# Fitting a helical minibinder to LolB

A tryptophan on a loop stands out in a binding site rich in nonpolar side chains and glutamates. The site belongs to the target, the outer-membrane lipoprotein LolB of Chromohalobacter salexigens.

Target sequence: CASQAPSPDQSRDRGDWEAQIERLQTLDAWSLAGKVGLRTNEGSESANIDWQQRPDTYRILISGPFGAGRTLLTGRPGAVTLTNGEGRFEAETPEALMEQQLGWSLPISALDYWVRGLPAPEGGERIEHDEQGFPQQLRQFGWTIEYRDWTRADTLWMPRRLVMTYGELRATLVANQWQLLSDT

Starting binder, with 67 residues and two helices: HKSLEEMMMEFMPKMLPMIKRLFRERREERKKGKKGKKEKKLSNKLFIAILIVIIMAMFMLSMQQQQ

Folding the sequences together gives this model.
């Protein structure tokens, strides 16, 4: 036998993924604490992340070792604020803020369609599942997302370790803690 | 109106060279001295880039869960 082989994911049952899909689709308040990383052939960077999500607002804080590069992003409909060591910057949308700070933008505002129940355009996705029926690899929009581990948060399984690649860009997310915020 | 796929395919190829340029420029600035003002500004821009990539990745996960 190959006594050194890793065990399969032993706490997730077949059917758990299917049983939770609708609840995941309606989850609109949560928080995440962990680590993120970004790597290319030109360099890499990592940071701690604290992300608090609410239905209409969000607060995302990232910071490197010893507070280096501390960057806070907060948003609500019509107003986004970025605060870092260079100051406080405001815009009406995340796209406008990105253009202001980086000189280019992504069309993140398309998320507004989704959160309002409007259909987003199809993306030609491909999904591979593991033996327990959970997503293992998603390919969409030129990205490959690998779900390397899952963790139990309250009654839901949430991603614990993600590796996301686009060409030579590699991003990682390790979720050390999820909090799922239920209706009060 | 452009589809979400069209918007992503237009902007994603621009993001990678920009991130690589930020890393390359910071590496060159660090060769000159660790605490220069320019190195710090490039690091701040890289942290903004991390935010963007993570937000985009979480967006793609959200799309998947709606199926």

Every structure and binding effect described here is computed, not measured. Each round is compared with the parent sequence, the best design so far, and all substitutions are in the binder.

## Round 1: F23L, K41E, F59Y

Problem: What happens when helix 1 loses a ring while helix 2 reverses a charge and gains a hydroxyl?

Solution: The design ranks lower. The smaller L23 loses target L38 and E45, E41 puts negative charge beside target E86, and Y59 adds target A120 and F141. No single cause is isolated, and the starting design remains the parent sequence.

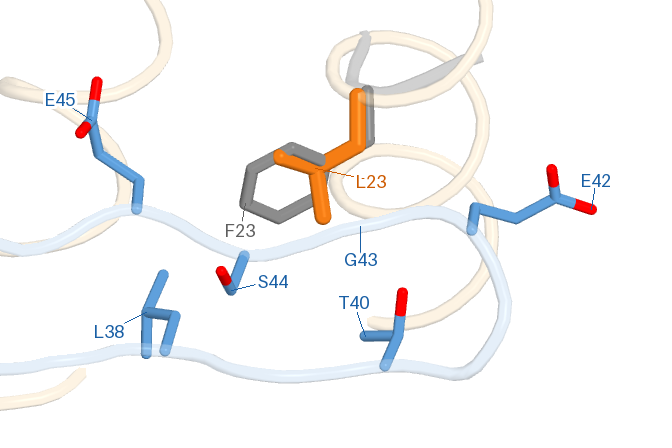
F23L near target L38 and E45, with the old side chain gray, the new one orange and target residues blue. Here and below, any dashes link polar atoms that lie close in one sampled model; the description keeps to bonds found in a majority of the models.

## Round 2: M9R, F59Y

Problem: How does F59Y fare alongside an arginine in helix 1?

Solution: The ranking barely moves, so neither is kept. M9 only grazes target F141, and R9 finds no steady partner. Position 59 trades target L111 and W114 for Y58, T93 and P94, suggesting that its original packing is dispensable.

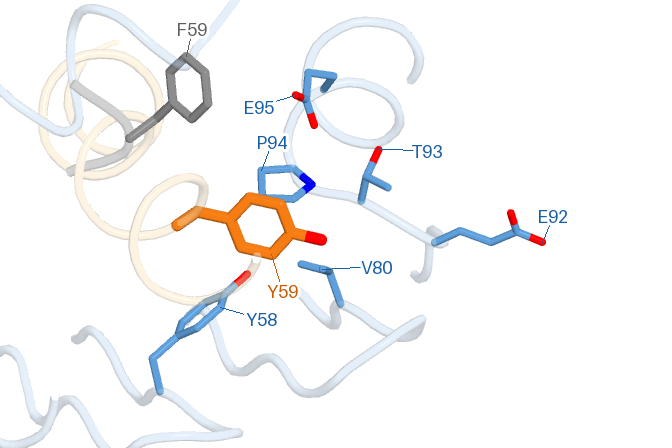
F59Y near target Y58, T93 and P94, with the old binder laid onto the new pose.

## Round 3: F23L, Q67N

Problem: What if F23L accompanies a shorter amide at the C-terminus?

Solution: The calculation disfavors the pair. The pose shifts, L23 exchanges target E42 for R39, and binder I19 loses target L38. N67, like the glutamine, only brushes LolB. The wider rearrangement may explain the cost.

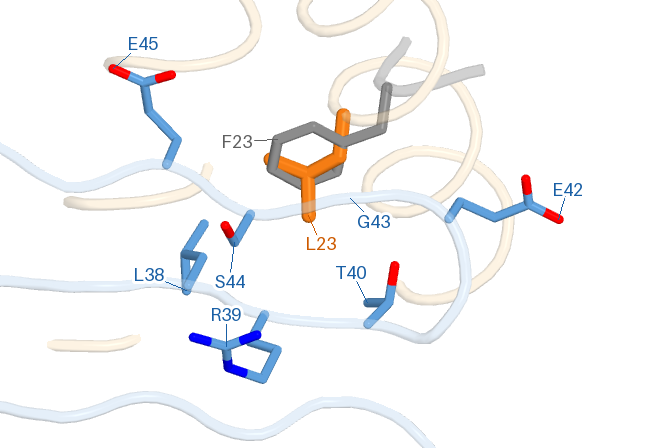
F23L near target L38, R39 and E42.

## Round 4: M8Y, F47Y

Problem: What does a new tyrosine in each helix do?

Solution: Predicted affinity is about unchanged, and the parent sequence stays. In a shifted pose, Y8 retains target F141 and adds hydrogen bonds to target S109 and the A110 backbone. Y47 keeps most of the phenylalanine's neighbors. Extra contacts need not raise the rank.

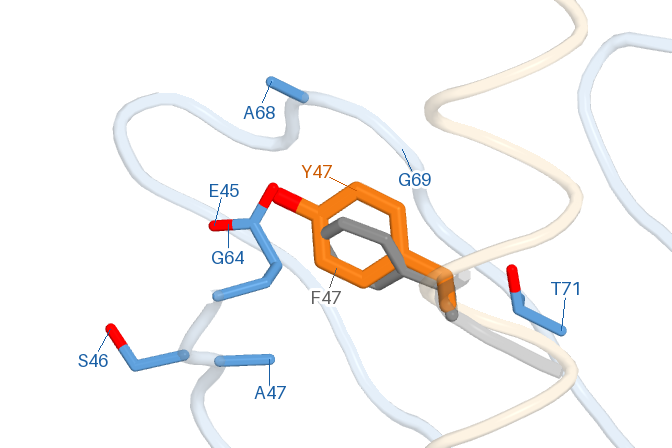
F47Y near target E45, A47 and G69.

## Round 5: K41E, F47Y, L61I

Problem: How do a charge reversal, a hydroxyl and a leucine isomer combine in helix 2?

Solution: The modelled interface improves, and all three carry forward. Y47's hydroxyl donates a hydrogen bond to target E45, which phenylalanine cannot do. I61 extends leucine's packing on target Y147 to the nonpolar I145 and L162. E41 sits near like-charged target E86, which now hydrogen-bonds to binder N44. Only L61I is previously untested, but the credit remains shared.

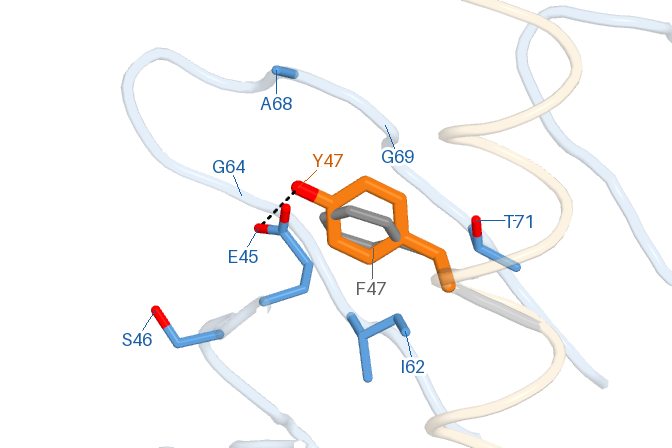
F47Y near target E45, I62 and G69.

## Round 6: P13Y, R24D

Problem: What follows from replacing a proline and reversing a charge in helix 1?

Solution: The variant ranks about level and is set aside. Y13 loses proline's faint touch on target Y166. D24 replaces a salt bridge to target E42 with a like-charge pairing, and the contacts do not explain why this is tolerated.

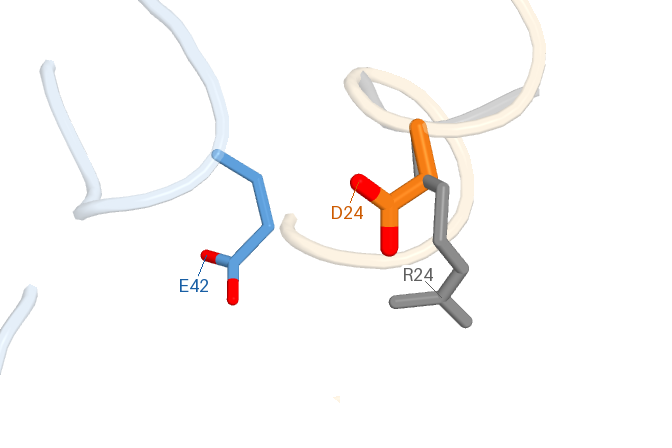
R24D beside target E42.

## Round 7: P13D, K14R

Problem: How do an adjacent aspartate and arginine fare in helix 1?

Solution: They are expected to enhance affinity, and both join the parent sequence. D13 hydrogen-bonds to target Y166, which proline only grazes. R14 bonds to the backbone of target S105, whereas lysine has no steady partner. Either link may help secure the helix against LolB's loops.

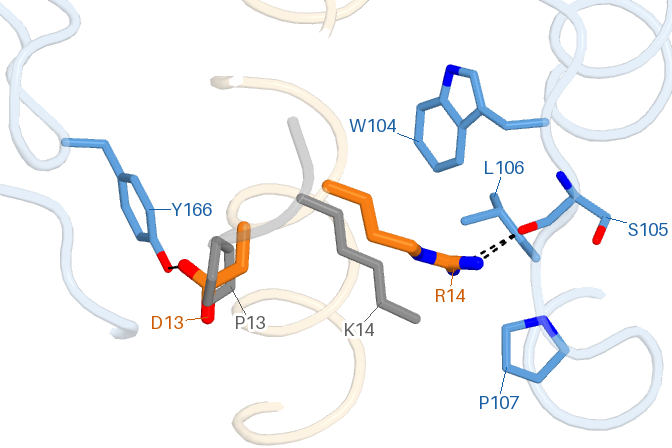
K14R and P13D near target S105 and Y166.

## Round 8: N44Q, Y47Q, M58L

Problem: What comes of two glutamines and a leucine in helix 2?

Solution: The modelled interface deteriorates. Q47 hydrogen-bonds to target T71 and the G69 backbone but gives up the target E45 bond and much of the ring's packing, a plausible cost. Position 44 moves from target E86 to G85, and position 58 from target W51 to W114 and V115.

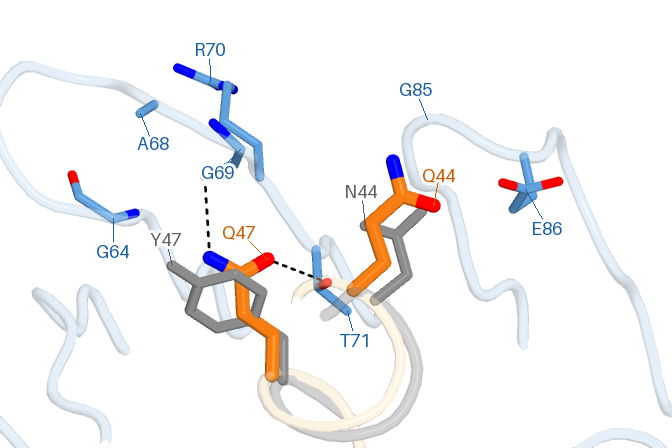
Y47Q and N44Q near target G69, T71, G85 and E86.

## Round 9: F59Y, Q67N

Problem: Do two conservative substitutions toward the C-terminus matter?

Solution: The calculation shows no real preference, and neither is adopted. Y59 loses phenylalanine's contact with target W114, while position 67 remains loosely engaged near target Q25. Both positions seem to contribute little.

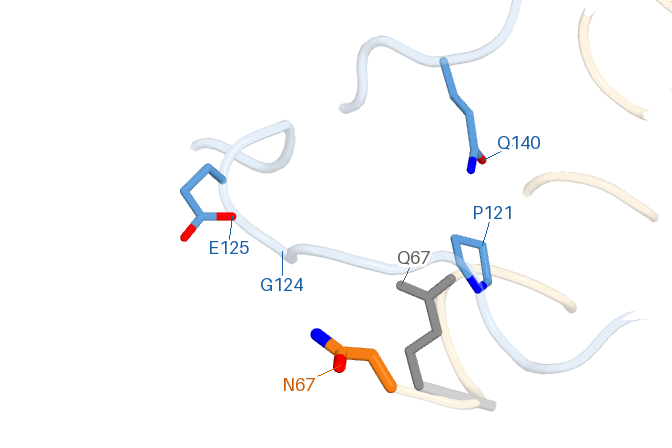
Q67N near target G124 and E125.

## Round 10: M9Q, D13P

Problem: What if proline returns to helix 1, together with a glutamine?

Solution: This version ranks worse. Both positions lose their hydrogen bonds to target Y166, and Q9 also leaves target F141. That supports a role for the Y166 link, although proline's missing backbone NH may also matter in a helix.

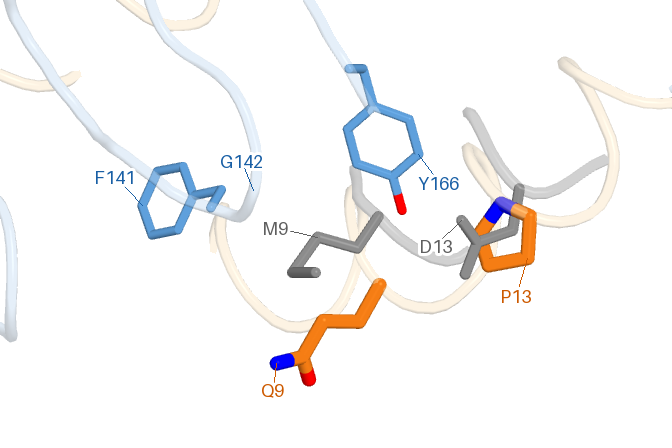
M9Q and D13P near target F141 and Y166.

## Round 11: V53S, I54E, M63W

Problem: How does helix 2 respond to two polar side chains and a tryptophan?

Solution: It yields a design that ranks far lower. The pose shifts, S53 loses valine's contacts with target L38 and W143, and W63 leaves target P121 and F141 for S109. E54 puts a carboxylate in isoleucine's place against target V36 and W51, and also meets I49. Burying charge among such nonpolar groups is probably costly.

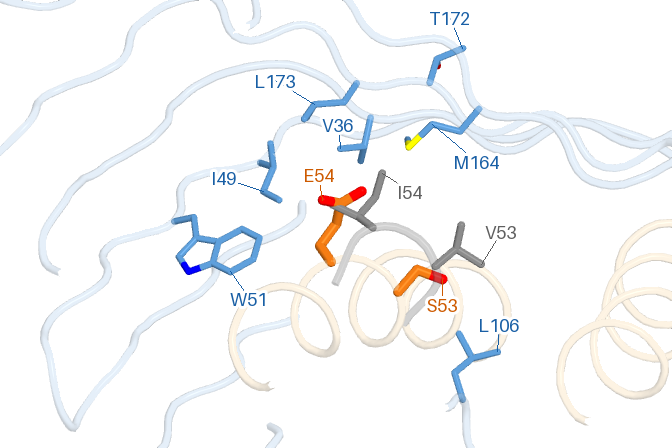
I54E and V53S near target V36, I49, W51 and L106.

## Round 12: M9W, F23R, Y47R

Problem: What happens when two rings become arginines and a methionine becomes tryptophan?

Solution: The set is expected to reduce affinity sharply. R23 gains hydrogen bonds and a salt bridge with target E45, but R47 loses tyrosine's bond to that glutamate and its packing on target A47 and G64. W9 leaves target F141, and binder D13's bond to target Y166 disappears. The new polar links apparently cannot compensate.

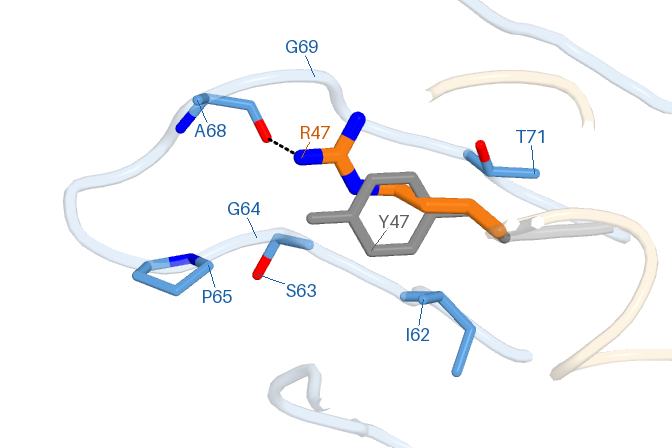
Y47R near target I62, A68 and G69.

## Round 13: N44H, F59N, Q67H

Problem: What do two histidines and an asparagine do in helix 2 and the tail?

Solution: The rank holds roughly steady, leaving the parent sequence in place. H44 stays against target E86 with a hydrogen bond, and H67 turns light contacts with target Q25 and E125 into hydrogen bonds. N59 scarcely reaches target W114, again suggesting that a ring is optional there.

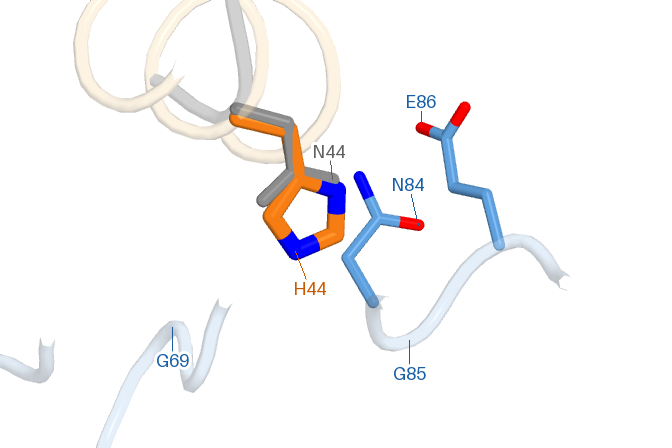
N44H near target G85 and E86.

## Round 14: M15S, F23L

Problem: How do two smaller side chains fare in helix 1?

Solution: They are disfavored by the calculation. S15 still meets the loop tryptophan, target W104, and adds M98, but offers less nonpolar surface than methionine. Target E45 loses both its contact with binder position 23 and its bond to binder Y47. Either substitution could be responsible.

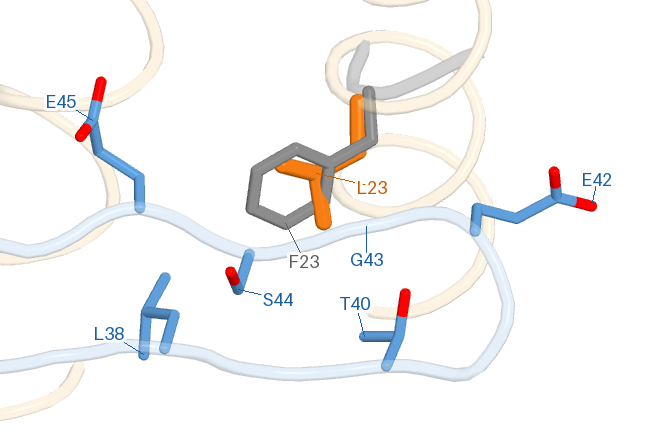
F23L near target T40, S44 and E45.

## Round 15: M9R, F23L

Problem: What results from pairing these two previously tried helix 1 substitutions?

Solution: The design ranks higher, and both are kept. R9 retains target F141 but loses the backbone bond to target Y166. L23 holds target T40 and E42 through S44 while losing E45. Elsewhere, binder Q66 gains a hydrogen bond to the target Q25 backbone. These contacts do not clearly explain the gain, and earlier rounds suggest that both substitutions depend on context.

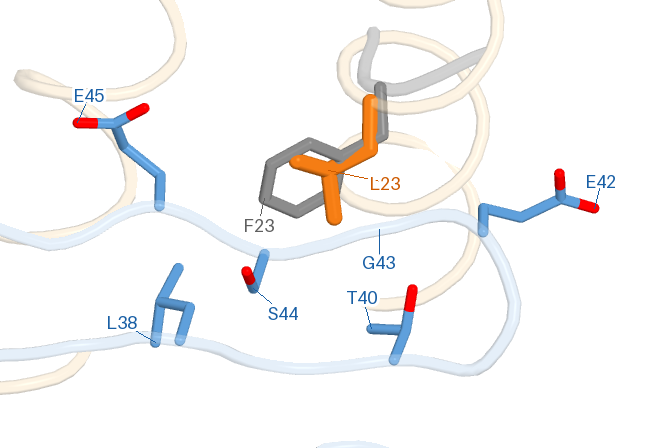
F23L near target T40, E42, G43 and S44.

## M9R, P13D, K14R, F23L, K41E, F47Y and L61I together

The overall best design combines rounds 5, 7 and 15. It ranks far better than the start, and its interface is predicted with confidence.

Final sequence: HKSLEEMMREFMDRMLPMIKRLLRERREERKKGKKGKKEKELSNKLYIAILIVIIMAMFMISMQQQQ

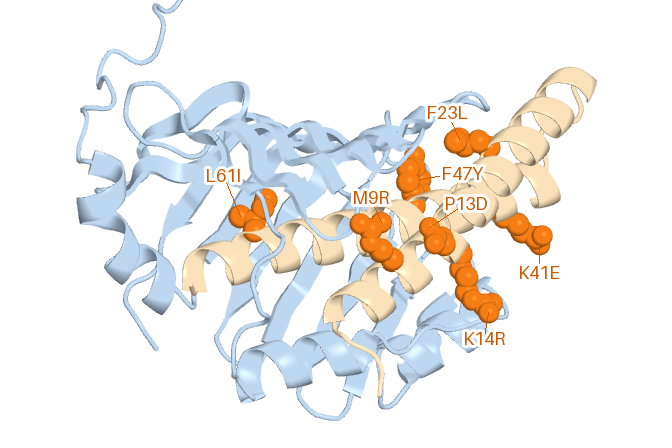
The final complex, with the target pale blue, the binder pale orange and side chains that differ from the start as orange spheres.

The predictions favor a nonpolar helix 2, with V53, I54 and I61 against LolB's strands and an aromatic ring at 47, preferably tyrosine in the company tested. In helix 1, they favor M15 against target W104 and the D13/R14 pair, which can hydrogen-bond to target loops. Binder K20, R26 and R27 pair with target glutamates, though their importance is untested. Positions 24, 59 and 67 appear tolerant, while leucine at 23 is favored only in the design that also carries R9.

Because substitutions come in groups, individual preferences are inferences. The calculations argue for avoiding polar or charged side chains at 53 and 54, arginines in place of the rings at 23 and 47, and a return to proline at 13.